# Binding an exposed strand of a Fur family regulator

The starting design is a 65-residue minibinder that lays its fourth strand along a strand of the target, a Fur family ferric uptake transcriptional regulator from Cyclobacteriaceae.

Target sequence: MGNTIARTKILKIISLAKHPVNYSGIKDLVGNSFSRVTIYRMLIRLEKESLIYRFPDLKGDFRYSICSGSEETTPNNHFQCTVCDTVYKLEREPIEVSIPDDYLVHTVQVLTAGICPECKIFKEN

Starting binder sequence: MSDFEEKFREIAKKFLGDDDEIKVRRVDDDNELAVAAGGGTLVVVKWNPDGEIIEIVVVKVEKKN

Binder residues from Ile54 to Lys64 form a ladder of backbone hydrogen bonds with the target stretch from Ala113 back to Asp102. The binder's first helix rests against a second patch, around target Pro56, Gly60 and Phe62.

All structures and effects on binding described here come from computation, not experiment. Each round applies a set of swaps to the reference, the best design up to that point, and is compared with it.

## The first helix and the paired strand

Round 1, K14R/K60V/E62D/K63Y, is expected to hurt. In the reference, binder Lys14 forms a salt bridge with target Asp61, while binder Lys60, Glu62 and Lys63 lie against target Thr107, His106 and Tyr103, respectively. The variant has no reliable modelled pose. The shorter Asp62 might fail to reach His106, but no single swap can be blamed.

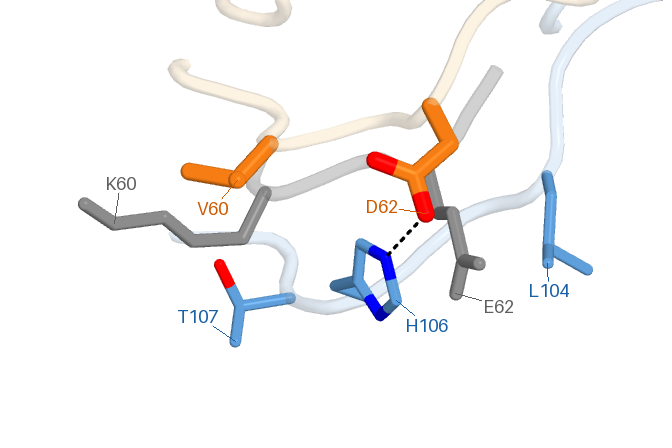
E62D and K60V near target Leu104, His106 and Thr107, with old side chains in gray, new ones in orange and target residues in blue. The close-ups each come from a single predicted structure, whose polar contacts are dashed; the text follows the consensus of the predictions, so the two can differ.

In round 2, K14Q/K60R leaves computed binding about level and is not kept. Binder Gln14 gives up the salt bridge but hydrogen-bonds to the backbone of target Gly60 and meets Phe62. Binder Arg60 retains the backbone bonds to target His106 and Thr107, which need no particular side chain.

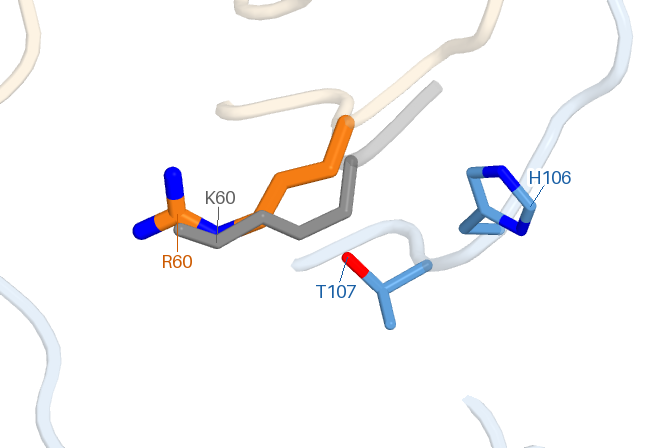
K60R beside target His106 and Thr107.

With F15V/L42I in round 3, computed binding goes up, and the variant becomes the reference. Binder Val15 covers target Pro56 and Phe62 as phenylalanine did, and binder Lys14 now reaches Phe62 too. Binder Ile42 loses the leucine's contact with target Ile99. A smaller residue at 15 may let the helix settle better, though the pair is not separated.

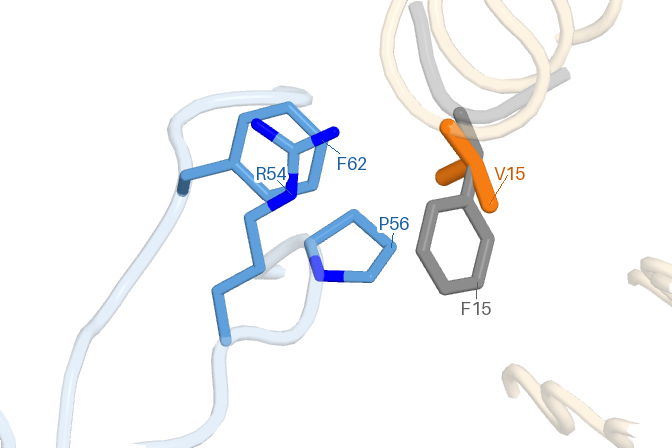
F15V with target Arg54, Pro56 and Phe62.

Round 4's K14L/I56L/V61W is expected to be a weaker binder. Binder Leu14 stays on its patch but cannot make the lysine's polar bonds. Binder Leu56 trades target Leu58 for Pro56, and Trp61 keeps target Tyr103 while losing Val105. Both strand swaps remove β-branched residues, which favor strand geometry, and this may contribute.

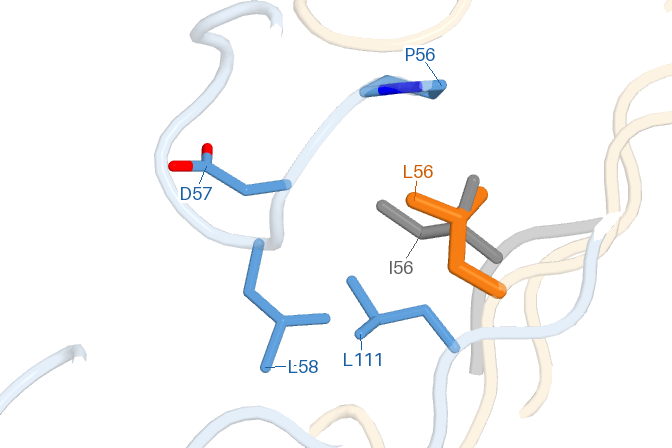
I56L among target Pro56, Asp57, Leu58 and Leu111.

K14R/I42T, in round 5, is predicted to be harmless but no gain, so the reference stands. Binder Arg14 reproduces the lysine's contacts with target Gly60, Asp61 and Phe62, as suits another long, positive side chain. Neither residue at binder position 42 holds a steady contact here.

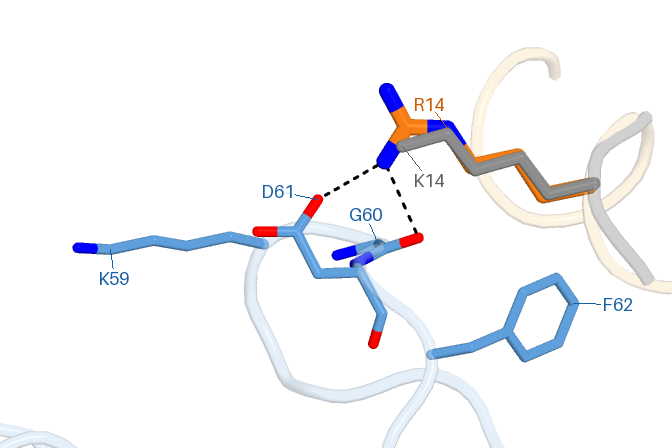
K14R next to target Lys59, Gly60, Asp61 and Phe62.

## The sheet face and its flanks

Round 6 introduces L33R/V59A/K60R, which is computed to be favorable and is carried forward. Binder Arg33 hydrogen-bonds to target Ser98, where leucine had no steady partner. Ala59 only grazes target Ile99, Thr107 and Val108, whereas valine sat against Val108, and binder Ile42 now meets target Tyr103. Arg60 keeps its backbone bonds but lacks a salt bridge to target Glu47 that lysine makes in this reference. Since K60R brought no gain as part of round 2, the new hydrogen bond or the smaller residue at 59 is the likelier cause.

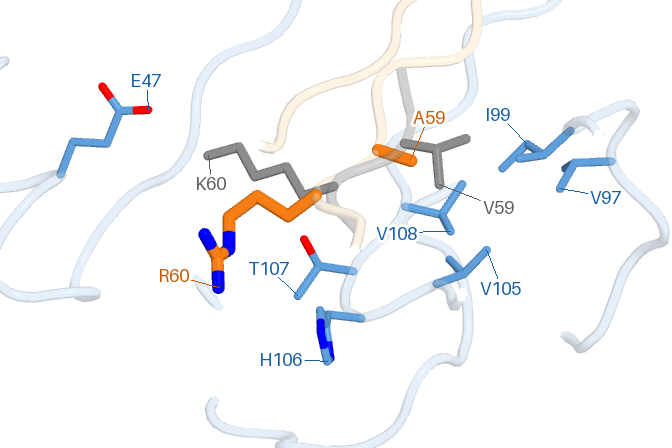
K60R and V59A with target Glu47, Ile99, His106, Thr107 and Val108.

Computed binding barely moves with K14Q/V58T in round 7, and neither swap is retained. Binder Gln14 leaves target Gly60 but still touches Phe62. Binder Thr58 loses the packing on target Pro56 and preserves the backbone bond to Gln109. These side-chain contacts appear to be dispensable.

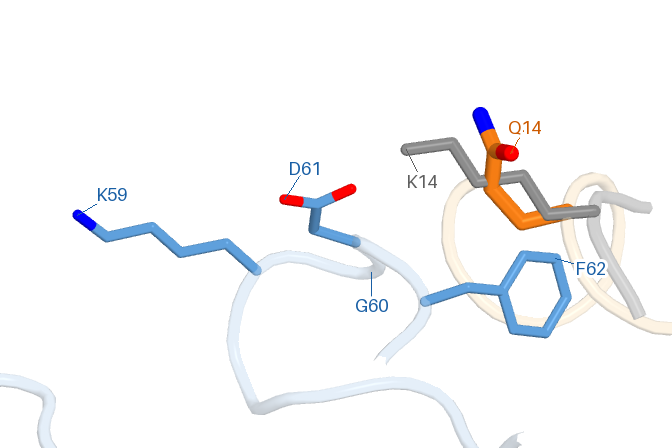
K14Q near target Lys59, Gly60, Asp61 and Phe62.

In round 8, K14M/E62P is predicted to be very harmful, and the complex cannot be placed with confidence. Binder Lys14 had contacted target Gly60 and Phe62, while binder Glu62 bonded to the Leu104 backbone and to His106. Proline lacks an amide hydrogen and fits poorly in a paired strand, so it is the more plausible cause, especially as position 14 has tolerated other changes.

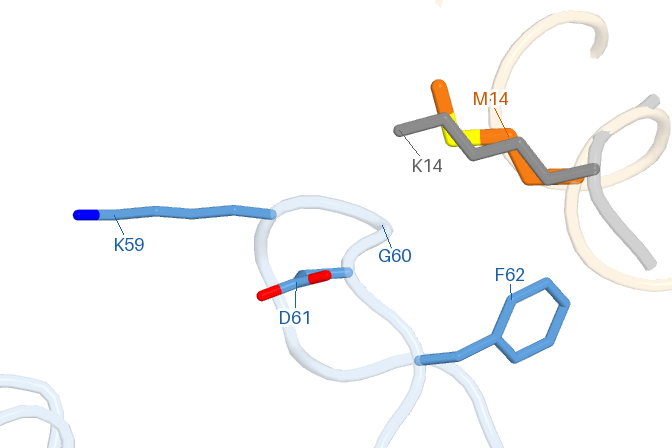
K14M, laid onto the earlier design's pose, beside target Lys59, Gly60, Asp61 and Phe62.

The swaps of round 9, I53L/I56T/K64I, are together expected to hurt. Binder Leu53 maintains the contact with target Leu58. Binder Thr56 keeps its backbone bond but no longer packs against target Leu58 and Leu111, and Ile64 loses the hydrogen bond to the backbone of target Asp101. Threonine is probably too small and polar for a site between leucines.

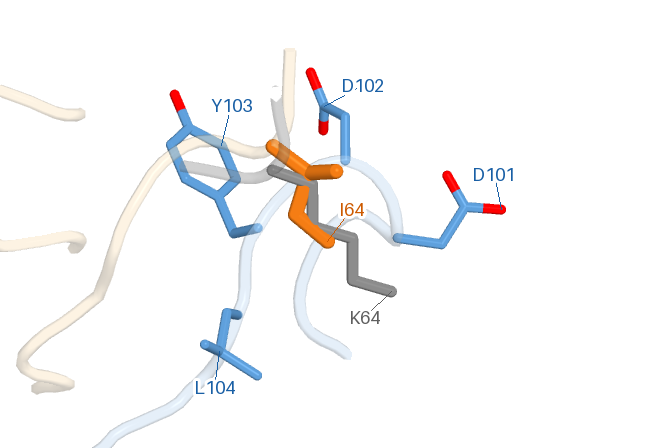
K64I with target Asp101, Asp102, Tyr103 and Leu104.

Round 10's E10F/T41I/V44I/E55Q is expected to be a stronger binder and takes over as the reference. Binder Gln55 settles onto target Val110, which glutamate only skimmed. Binder Phe10 brushes target Lys59 and Gly60, Ile44 extends a light contact from target Ser98 to Ile99, and Ile41 has no steady partner. Binder Arg60 also gains packing on target His106. Removing charge beside a nonpolar surface may help, but the credit belongs to the set.

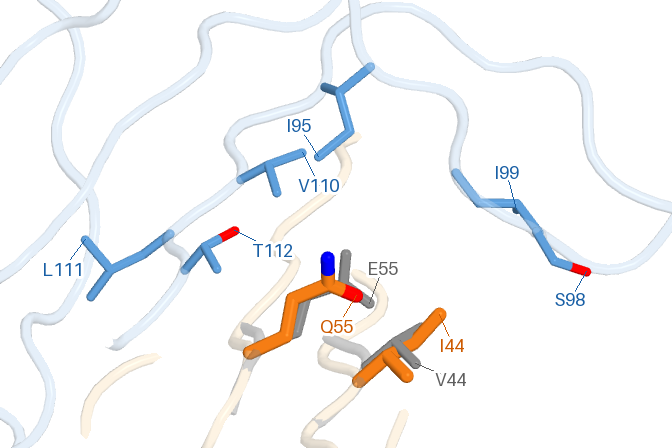
E55Q and V44I near target Ile95, Ser98, Ile99, Val110, Leu111 and Thr112.

## The binder's tail and nearby packing

A37I/R60T/K64M, in round 11, is predicted to be neutral and is set aside. Binder Ile37, like alanine, is only just in reach of target Tyr103. Binder Thr60 exchanges packing on target His106 for hydrogen bonds to Thr107. Met64 loses the bond to target Asp101 while still lying on Asp102, Tyr103 and Leu104, so that bond is either minor or compensated here.

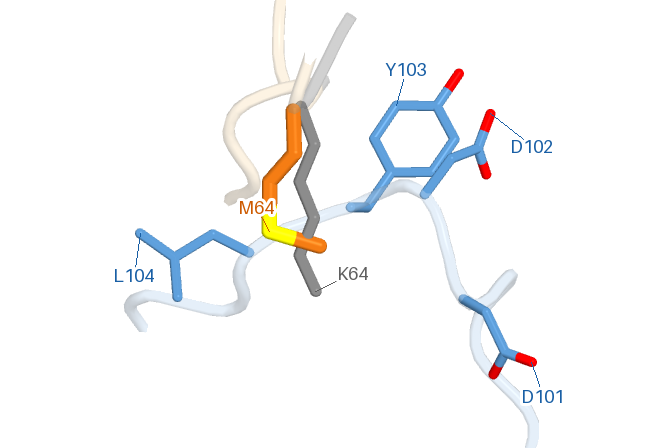
K64M against target Asp101, Asp102, Tyr103 and Leu104.

Computed binding goes down sharply with I11D/V61Y in round 12. Binder Asp11 abandons target Pro56, on which isoleucine packed. Binder Tyr61, like tryptophan earlier, keeps target Tyr103 but loses Val105, and binder Lys63 comes off Tyr103. A charge at a nonpolar site and an oversized ring are both plausible causes.

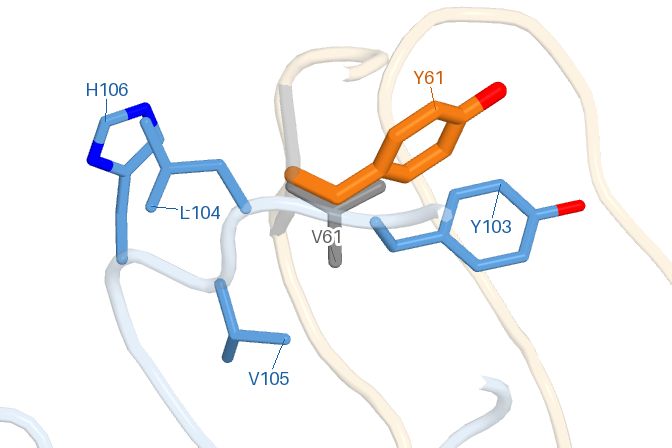
V61Y beside target Tyr103, Leu104, Val105 and His106.

Round 13 pairs two conservative swaps, I11V/K64R, and is computed to be unfavorable. Binder Val11 still touches target Pro56. Arg64 stays on target Asp102 but loses the Asp101 bond and the packing on Tyr103 and Leu104. Methionine kept that packing in a neutral round, so its loss may matter more than charge does.

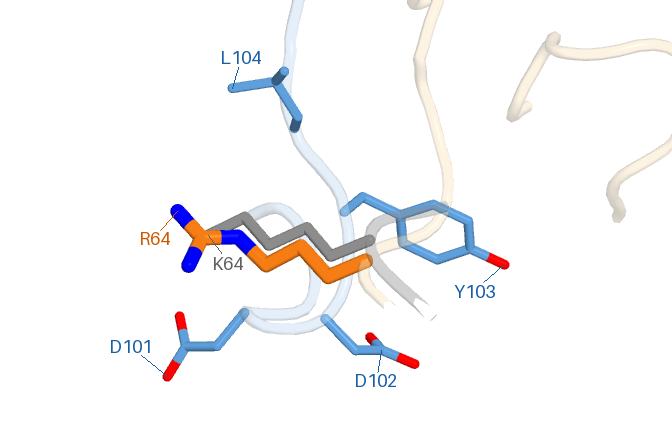
K64R near target Asp101, Asp102, Tyr103 and Leu104.

In round 14, F10K/V35R/I42L/K63P is expected to be a much weaker binder. Binder Lys10 loses the phenylalanine's faint contacts, Arg35 finds no steady partner, and Leu42 shifts from target Tyr103 to Ile99. Binder Pro63 forfeits the salt bridge to target Asp102 and hardly meets Tyr103. Proline may again be distorting the paired strand.

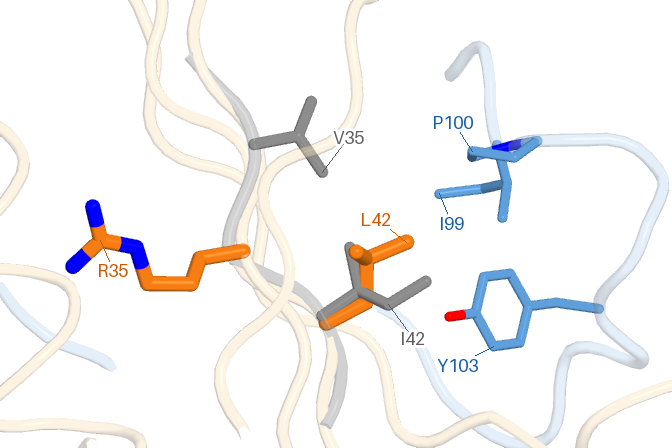
I42L and V35R with target Ile99, Pro100 and Tyr103.

## The proline contacts and the central strand

V27L/V35I/V58T, in round 15, is expected to help and becomes the new reference. Binder Ile35 packs against target Pro100 and Leu27 lightly touches it, where neither valine had a steady contact. Binder Thr58 keeps target Pro56 and Gln109, although binder Ile56 loses its packing on target Leu111. V58T was part of a neutral round earlier, which suggests that the longer nonpolar side chains near Pro100 supply the gain.

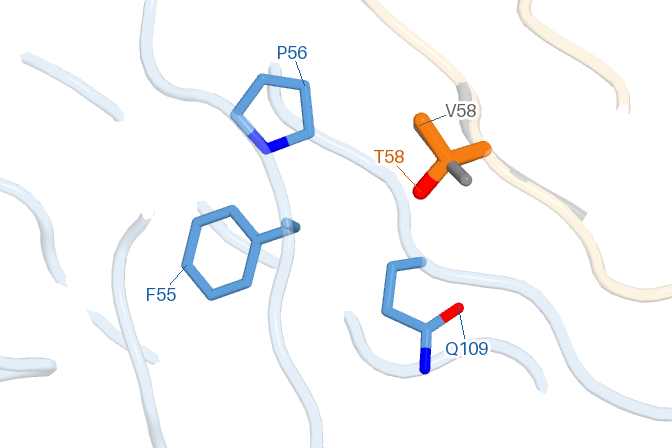
V58T next to target Phe55, Pro56 and Gln109.

Round 16, R33K/V57S/K64L, is predicted to be harmful. Binder Lys33 misses the arginine's hydrogen bond to the backbone of target Ser98. The small, polar Ser57 only grazes target Val97 and Val110, which valine covered. Binder Leu64 drops the bond to target Asp101 but retains its packing, much as methionine did, so the other two swaps are the stronger suspects.

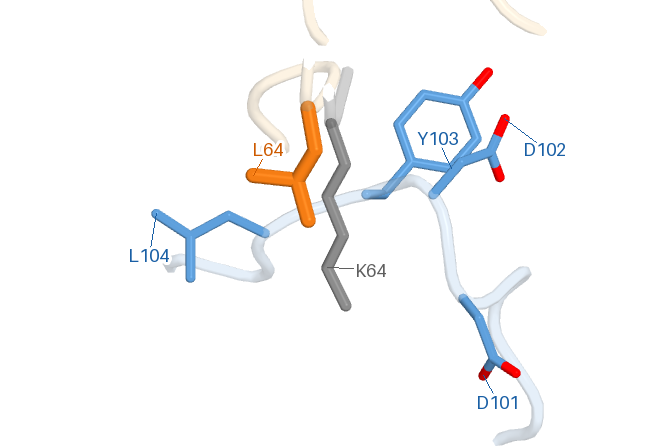
K64L with target Asp101, Asp102, Tyr103 and Leu104.

With Q55A/I56Y/A59I in round 17, computed binding goes down steeply, and no dependable pose emerges. In the reference, these binder positions rest on target Val110, Leu58 and Val108, respectively. Alanine may cover too little at 55, while tyrosine and isoleucine may crowd the strand pairing, but there are no new contacts to check this against.

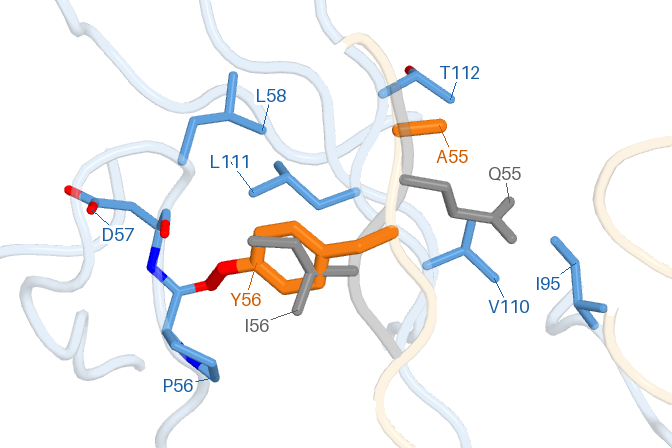
I56Y and Q55A among target Pro56, Leu58, Ile95, Val110, Leu111 and Thr112.

Round 18's I42Q/I56H/V61N is computed to be strongly unfavorable, again with an uncertain pose. All three swaps put polar groups in place of branched nonpolar ones: binder Ile42 lay on target Tyr103, Ile56 on target Leu58, and Val61 on target Tyr103 and Val105. Losing so much hydrophobic packing at once is a likely explanation.

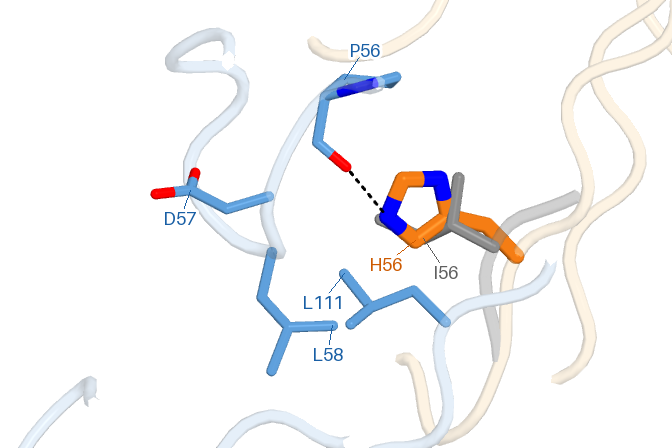
I56H near target Pro56, Asp57, Leu58 and Leu111.

## The whole interface

The best design is the round 15 reference, which accumulates the swaps of rounds 3, 6, 10 and 15. It is expected to be a far stronger binder than the start, and its modelled interface is confident.

Final binder sequence: MSDFEEKFRFIAKKVLGDDDEIKVRRLDDDNERAIAAGGGIIVIVKWNPDGEIIQIVTARVEKKN

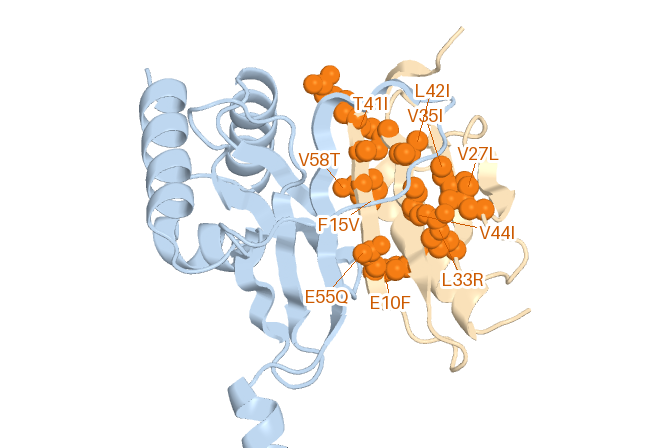
The final complex, with the target in pale blue, the binder in pale orange and side chains that differ from the start as orange spheres.

The predictions favor an unbroken binder strand from residue 54 to 64, paired with the target backbone from Ala113 to Asp102. Along it, they favor medium-sized, branched nonpolar side chains: Ile56 against target Leu58, Val57 against Val97 and Val110, and Val61 against Tyr103 and Val105. Binder position 59 does well with a small alanine and 55 with an uncharged glutamine, while 58 accepts valine or threonine and 60 accepts lysine, arginine or threonine. Toward the tail, the favored binder residues are Glu62 for target His106, Lys63 for Asp102, and a long side chain at 64 that lies across Tyr103 and Leu104.

Around the strand, the predictions favor binder Ile11 and Val15 over target Pro56, Arg33 reaching the Ser98 backbone, and isoleucines at 35, 42 and 44 against target Pro100, Tyr103 and Ile99. Binder position 14 tolerates lysine, arginine or glutamine.

The predictions argue against proline at binder position 62 or 63, aromatic rings at 56 or 61, and polar or charged residues at 11, 56, 57 or 61. Each of these appears only alongside other swaps, so the overall pattern is firmer than the verdict on any one residue.